Antibody Fv variants against parvalbumin alpha

This site on parvalbumin alpha from Triakis semifasciata is mostly helical and largely polar. Lysines and other hydrophilic side chains lie among small nonpolar patches, so a binder has to cover those patches while compensating the polar groups it takes out of water. All structures and binding changes here are computed rather than measured, and reflect how a structure prediction model rates each variant's interface.

Target sequence: PMTKVLKADDINKAISAFKDPGTFDYKRFFHLVGLKGKTDAQVKEVFEILDKDQSGFIEEEELKGVLKGFSAHGRDLNDTETKALLAAGDSDHDGKIGADEFAKMVAQA

Starting Fv: VH: QITLKESGPTLVKPTQTLTLTCTVSGFPPGDLTAHWIRQPPGKALEWLGVIYFDDYTDYNAAFMSRLTITKDNSKNQVVLTMNNMDPVDTATYYCARLGDFIEAFAYWGQGTLVTVSS VL: DIQMTQSPSSLSASVGDRVTITCKASQDIDDELAWYQQKPGKAPKLLIYDATTRQTGVPDRFSGSGYGTDFTFTISSLQPEDIATYFCQQSDHNVRTFGQGTKLEIK

Computed backbone of the complex, before any changes:
């Protein structure tokens, strides 16, 4: 569970702050959820929790539900939010985000 | 050691505004995140709302029209304000906090009974 | 809102007995359920979180089980100091809801 690495109320706050469709901003989300100040090992641990099938990457279809990886009650991202998030993390343009790309997104946030 | 303690009036008349203060210690610097929960006599607990470190609030919809939670970082206080009190609002009021990595209330104040009566 | 229904509402048992209390959620809550003990005039005390995980310092005789909608809290061998009301709580980011409680007495 995500509370293995992130504080429960940080997750609650971050999910609530972006509850309205179209408002998601990944840089602000990473700050609110407490991910920005974590070690590389902790960031990798978060990625592994999000990557439930352990394929090593998160695809665009799965990015729509990324907030549910932090809290079961997180909303789906709309198409615009999903494409913006993928564009920010998919530096090699293979349509998915790997662990290294995720770590870069956290570092750049 | 995290501690919380509620204070305020024990008797309020119908239609009056209730103000309760939660004095906290042992919280992480800059983070007074705290929840308010009440328990009517002999009934289940009811979650009222939360205020986060950055003053963002989230309220139970059943109470949000008359409920405000604020805080004063310089005094380590979290404040509950509830307007238009009614005898059904008679309850013990608690402030509480989740465990850091636990989605459950690990820390509770001792509670303060508020009676709403003429 | 998610309704939490506990049973029984009260029970009486002897020292050494196994005690079982159930809690049902009106919808699937996975394992996001906590159990609390509350003695008269006192604040609740967290015993179990994530349905099965004992809080630090809680004796081994207290346990929880379940997933989805049906949850069970067990005291394996009742002790005199276990007289209290016990209740469950589900974790929802918007509104947390609590069971109405089970009052436990020793006969």
């Amino acid at each position: 569970p995500m509370t293995k690495v992130l504080k429960a109320d940080d997750i609650n706050k971050a999910i609530s702050a972006f509850k309205d469709p179209g408002t998601f901003d990944y840089k602000r989300f990473f700050h609110l959820v407490g991910l920005k100040g974590k070690t590389d090992a902790q960031v990798k641990e978060v990625f592994e929790i999000l990557d439930k099938d352990q394929s090593g990457f998160i695809e665009e279809e799965e990015l729509k539900g990324v907030l549910k990886g932090f809290s079961a009650h997180g909303r789906d991202l709309n198409d615009t939010e999903t494409k913006a998030l993928l564009a920010a993390g998919d530096s090699d343009h293979d349509g998915k985000i790997g662990a290294d790309e995720f770590a870069k997104m956290v570092a750049q946030a | 050691q995290i501690t919380l303690k509620e204070s305020g009036p024990t008797l309020v008349k119908p239609t009056q505004t209730l103000t309760l203060t939660c004095t906290v210690s042992g919280f992480p610097p800059g983070d007074l995140t705290a929840h308010w929960i009440r328990q009517p006599p002999g009934k289940a607990l009811e979650w009222l709302g939360v205020i986060y470190f950055d003053d963002y609030t989230d309220y139970n919809a059943a109470f949000m029209s008359r409920l405000t939670i604020t805080k004063d970082n310089s005094k380590n206080q979290v404040v509950l304000t509830m307007n238009n009190m009614d005898p059904v609002d008679t309850a013990t009021y608690y402030c509480a906090r989740l465990g850091d990595f636990i989605e459950a209330f690990a820390y509770w104040g001792q509670g303060t009974l508020v009676t709403v009566s003429s | 809102d998610i309704q939490m229904t506990q049973s029984p509402s009260s029970l009486s048992a002897s020292v050494g007995d196994r005690v079982t209390i159930t809690c049902k959620a009106s919808q699937d809550i996975d394992d996001e359920l906590a159990w609390y003990q509350q003695k008269p005039g006192k604040a609740p005390k967290l015993l179990i979180y994530d349905a099965t995980t004992r809080q630090t310092g809680v004796p081994d005789r207290f346990s929880g089980s379940g997933y989805g909608t049906d949850f069970t809290f067990t005291i394996s061998s009742l002790q005199p100091e276990d007289i209290a009301t016990y209740f469950c709580q589900q974790s929802d980011h918007n509104v947390r809801t609590f069971g109405q409680g089970t009052k436990l007495e020793i006969k």

Numbering runs sequentially along each chain, without an antibody scheme. Binder residues are marked VH or VL, and unmarked residues belong to the target. Each round edits the parent, the best design so far.

Round 1 makes VL H93L in CDR-L3, and expected binding is about unchanged. The histidine hydrogen-bonds to N12 and S71 and rests against H73, whereas leucine lies against N12, I15 and S16. New hydrogen bonds from VL E32 to the A72 backbone and from the VL S91 backbone to H73 may offset the loss. The parent stays.

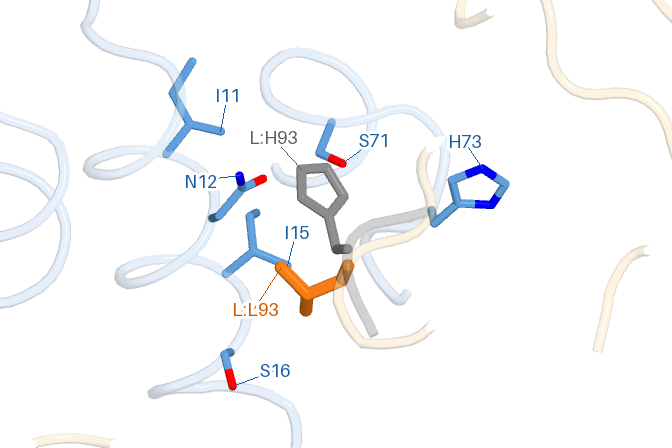
VL H93L near N12, I15, S16, S71 and H73, with the old side chain gray, the new one orange and target residues blue. In every panel, a dashed line is a polar contact in that particular model; the text follows the consensus of the predictions, so the two can differ.

Round 2, VH F101Y in CDR-H3, is expected to give a stronger binder and becomes the parent. Both rings lie along T3, V5, L6 and K7, so the contacts do not explain the gain. A hydroxyl may simply suit this partly polar stretch.

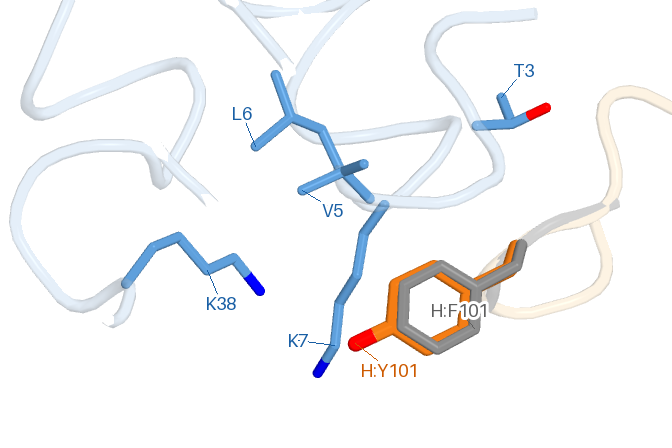
VH F101Y beside T3, V5, L6, K7 and K38.

In round 3, VL H93S is expected to be a weaker binder, though with some doubt, and is dropped. In this parent the histidine leans only on H73, which the shorter serine hardly reaches. Elsewhere VH Y56 gains a hydrogen bond to K19, but K13 loses its salt bridge to VH D54 and its contact with VH Y56, a possible source of the cost.

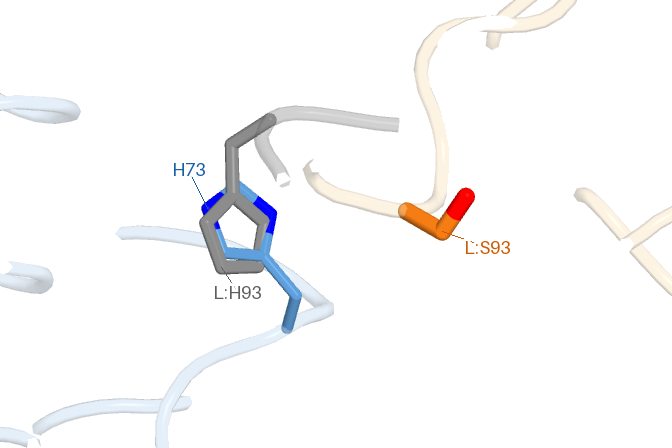
VL H93S near H73, with the old binder superimposed on the new pose.

Round 4 brings VH E103V in CDR-H3, and a weaker binder is expected. Valine gives up the glutamate's hydrogen bond to N12 for contact with T3 and A8. The salt bridge from VH D58 to K19 and the contact of VH Y56 with S16 also disappear, so the cost need not arise at the edited position. Glutamate is retained.

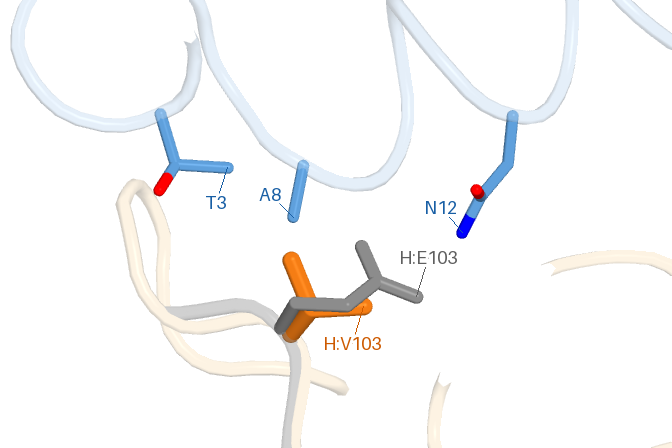
VH E103V with T3, A8 and N12.

With VH Y56I in CDR-H2, the round 5 variant is expected to be a stronger binder. Tyrosine lies against K13 and S16 and hydrogen-bonds to the latter. Isoleucine keeps contact with S16 and reaches A17 and L32, while VH D54 also settles against L32. A compact aliphatic group seems to fit this nonpolar patch well enough to outweigh the lost hydrogen bonding. The edit is carried forward.

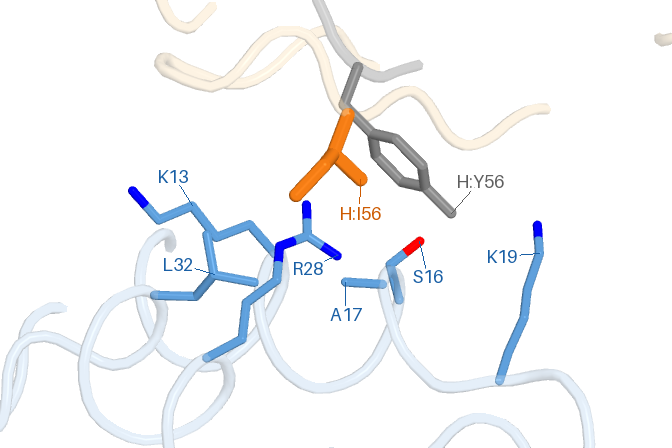
VH Y56I among K13, S16, A17 and L32.

Round 6 tests VL D92N in CDR-L3, which is expected to be a slightly stronger binder and is kept. A backbone hydrogen bond to H73 gives way to glancing contact with A72 and H73, and VH L98 meets A8. That packing or the removal of a charge may help, but the contacts offer no clear cause.

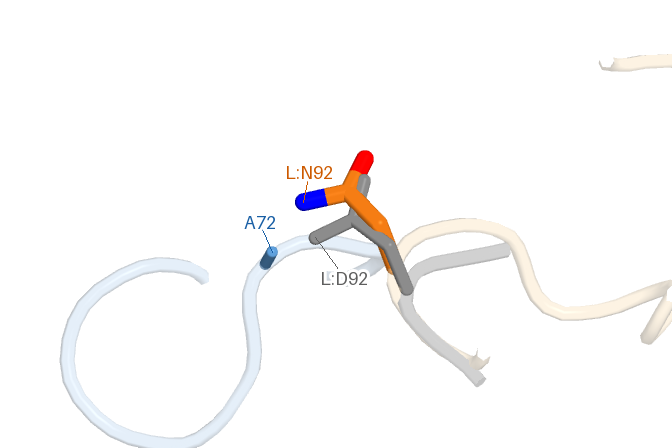
VL D92N next to A72.

For round 7, VH Y52W in CDR-H2, the expectation is a weaker binder. Tyrosine covers D9, N12 and K13. Tryptophan covers these too, adds S16 and hydrogen-bonds to D9. Around it, however, VH T33 loses D9, VH D54 loses L32 and VH I56 loses A17, suggesting that the larger ring gains its contacts at its neighbours' expense. The parent stands.

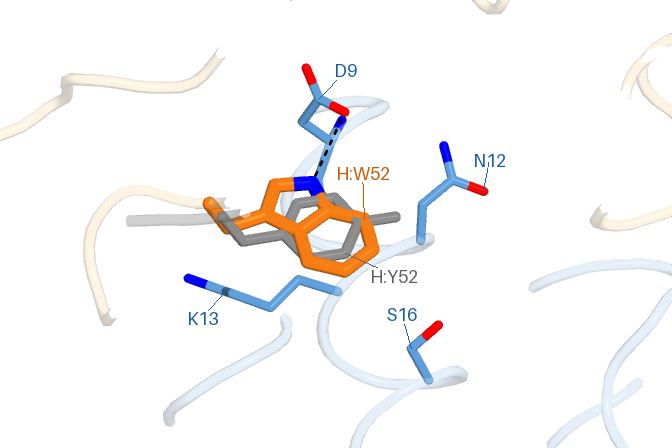
VH Y52W against D9, N12, K13 and S16.

Round 8 introduces VL N94D in CDR-L3, with no real change in expected binding. Aspartate keeps the contact with H73 and adds a salt bridge to K19. Such a surface ion pair may only just repay the cost of shedding water. The edit is not kept.

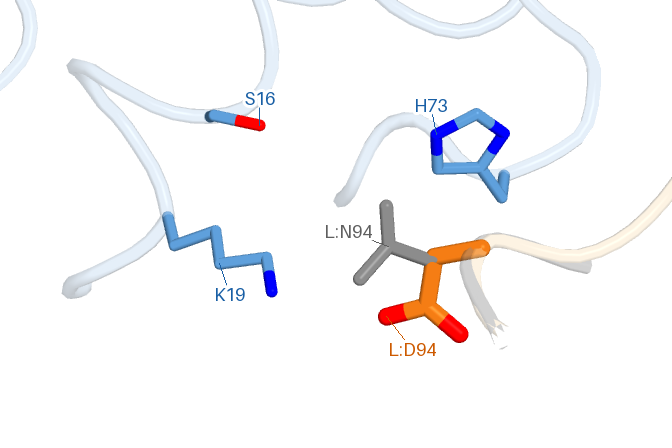
VL N94D with S16, K19 and H73.

VH E103H, in round 9, is expected to bind about as well as the parent and is set aside. Like valine, histidine exchanges the N12 hydrogen bond for contact with T3 and A8. Losing that bond is therefore unlikely to explain round 4 by itself.

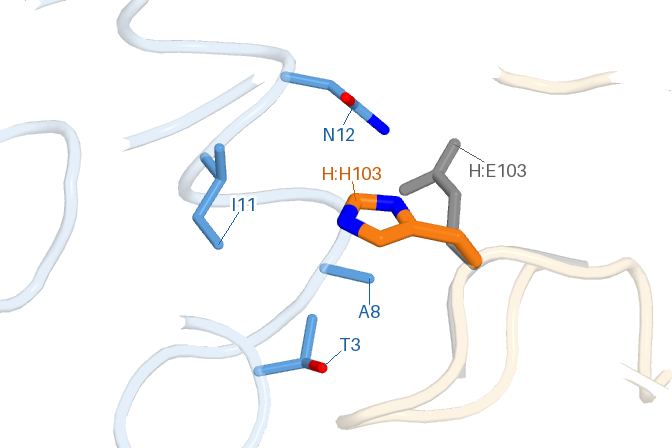
VH E103H near T3, A8, I11 and N12.

Round 10 makes VH F53D in CDR-H2, and the variant is expected to be a stronger binder. Phenylalanine only grazes K13, whereas aspartate forms a salt bridge with it, and VH I56 now rests against the same lysine. The likely benefit is that an underused hydrophobic ring becomes a complementary charge. This is the new parent.

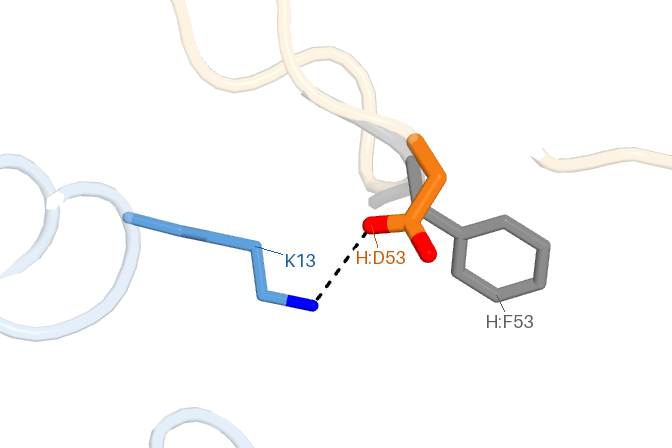
VH F53D beside K13.

In round 11, VL N94E leaves expected binding level, and the parent stays. Glutamate touches H73 as asparagine does, without the K19 salt bridge seen for aspartate. VH D58 loses its hold on S16 at no evident cost.

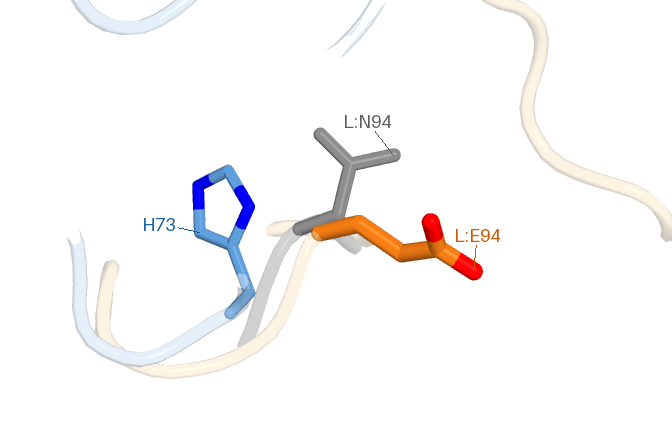
VL N94E beside H73.

Round 12, VH I102S in CDR-H3, is expected to yield a weaker binder and is dropped. Isoleucine only brushes A8, and serine only brushes T3 and A8. The adjacent VH Y101, however, comes away from V5, L6 and K7, despite gaining a backbone hydrogen bond to T3. The isoleucine may therefore support the loop shape that positions this ring.

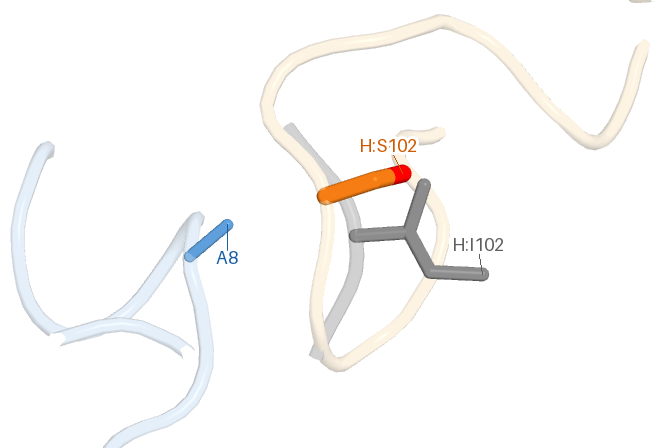
VH I102S near A8.

Round 13 tries VH E103T, and a comparable binder is expected. Threonine loses the N12 hydrogen bond and makes only faint contact with T3 and A8. VH D53 approaches the like-charged D10, while VH D100 gains contact with K7, and these shifts may balance. The N12 bond again looks dispensable, but the edit is not adopted.

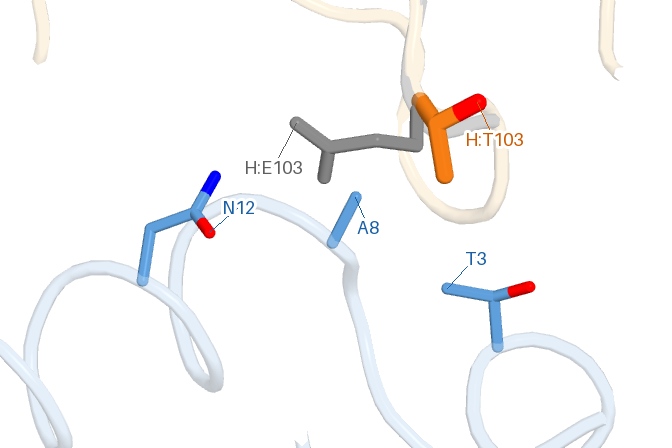
VH E103T with T3, A8 and N12.

With VL N94T in round 14, expected binding holds steady. Threonine turns the packing against H73 into a hydrogen bond, and the backbones of VL S91, VL N92 and VL H93 also bond to that histidine. Extra polar contacts here appear to be worth little. Asparagine remains.

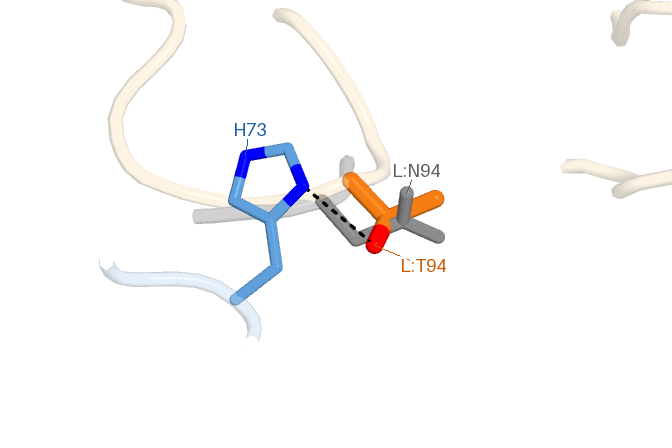
VL N94T next to H73.

Round 15 applies VL H93S to the current parent, and the result is expected to be neither a stronger nor a weaker binder. Histidine by now scarcely reaches H73, and serine does no more, so there may be little to lose. VH Y101 slips from T3 and V5 without an apparent penalty. The parent is unchanged.

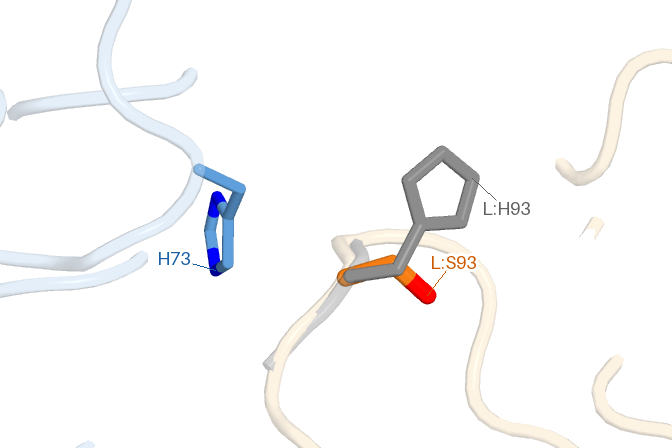
VL H93S beside H73.

In round 16, VH D54F in CDR-H2 is expected to be a similar binder and is not kept. Aspartate touches L32 and forms a salt bridge with K13, while phenylalanine leaves the lysine and lies against H31 and L32. The nonpolar contact plausibly compensates, especially with VH D53 still paired to K13.

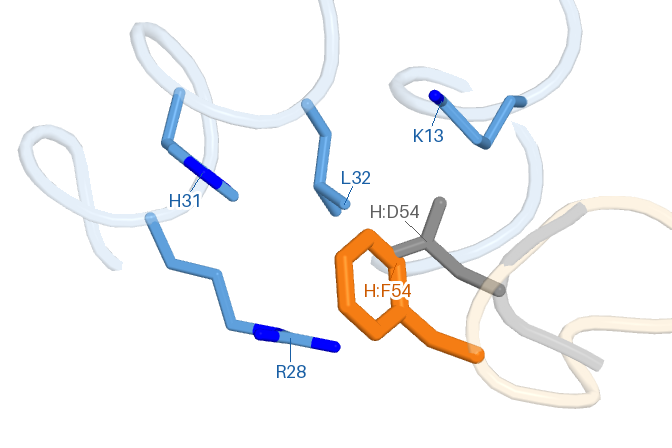
VH D54F among K13, R28, H31 and L32.

Round 17 makes VH Y52W again, now alongside VH D53, and expected binding is about the same. Tryptophan once more hydrogen-bonds to D9 and extends to S16, but VH I56 and VH D58 lose their contacts with that serine. As in round 7, the ring seems to displace other interactions, though here the exchange comes out even. Tyrosine stays.

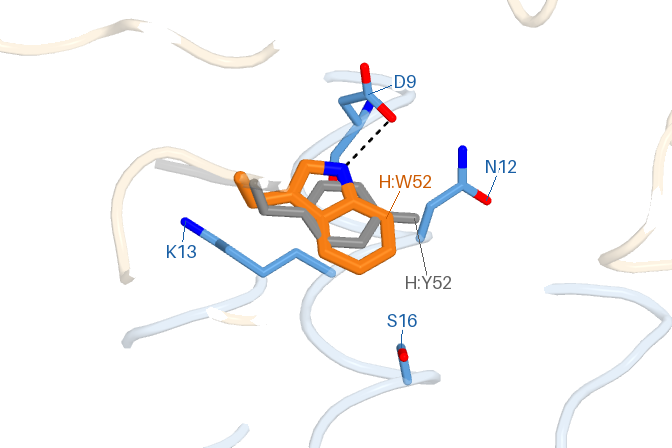
VH Y52W with D9, N12, K13 and S16.

Round 18 tests VL N94I, which is expected to bind much like the parent and is set aside. Isoleucine preserves the contact with H73, while VH I56 loses L32 and VH D58 loses its packing against S16. Acidic, polar and aliphatic replacements all fare alike here, suggesting that the position is insensitive to side-chain chemistry.

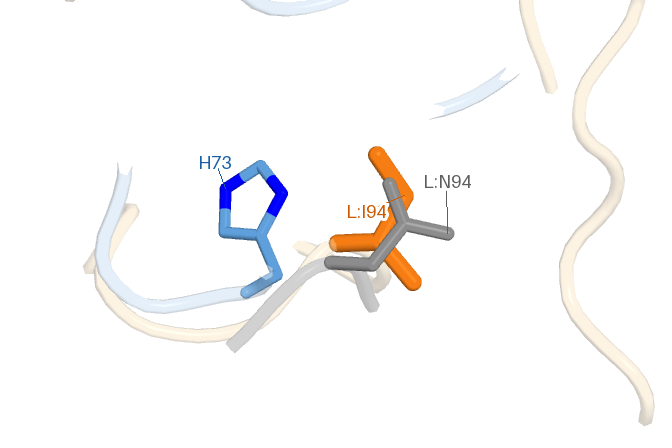
VL N94I near H73.

The best design of the series is the round 10 variant, which carries VH F53D, VH Y56I, VH F101Y and VL D92N. It is expected to be a far stronger binder than the start, and its interface is predicted with confidence.

Final Fv: VH: QITLKESGPTLVKPTQTLTLTCTVSGFPPGDLTAHWIRQPPGKALEWLGVIYDDDITDYNAAFMSRLTITKDNSKNQVVLTMNNMDPVDTATYYCARLGDYIEAFAYWGQGTLVTVSS VL: DIQMTQSPSSLSASVGDRVTITCKASQDIDDELAWYQQKPGKAPKLLIYDATTRQTGVPDRFSGSGYGTDFTFTISSLQPEDIATYFCQQSNHNVRTFGQGTKLEIK

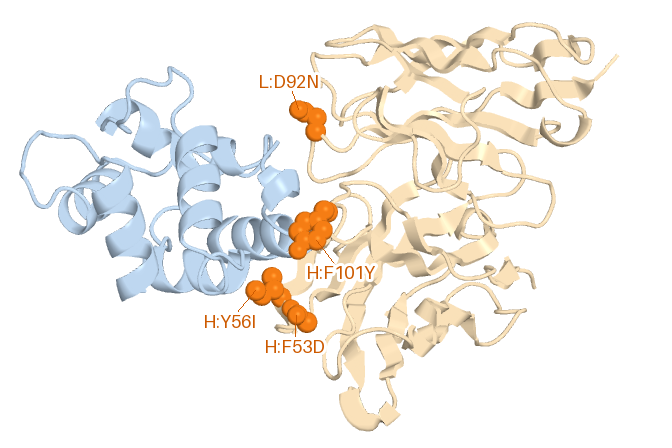
The whole final complex, with the target pale blue, the binder pale orange and the side chains that differ from the start as orange spheres.

The predictions favor an interface carried mainly by VH. In CDR-H2 they favor a carboxylate at VH 53 facing K13, a compact aliphatic side chain at VH 56 over A17 and L32, and tyrosine at VH 52 across D9, N12 and K13. VH D54 and VH D58 add salt bridges to K13 and K19 respectively, although VH 54 also accepts phenylalanine when VH D53 is present. In CDR-H3 they favor tyrosine at VH 101 along T3 to K7, with isoleucine beside it at VH 102. VH T33, VH H35, VH L98 and the VH D100 backbone surround A8 and D9 in the model, but no edit tests them.

VL appears to matter less, with a slight preference for asparagine at VL 92 and no gain from the replacements tried at VL 93 or VL 94. The edits to avoid are serine at VH 102, valine at VH 103 (where histidine and threonine are tolerated) and tryptophan at VH 52, which at best breaks even. Overall, the predictions favor matching charge at K13 and nonpolar shape near L32 over adding bulk or accumulating hydrogen bonds around H73.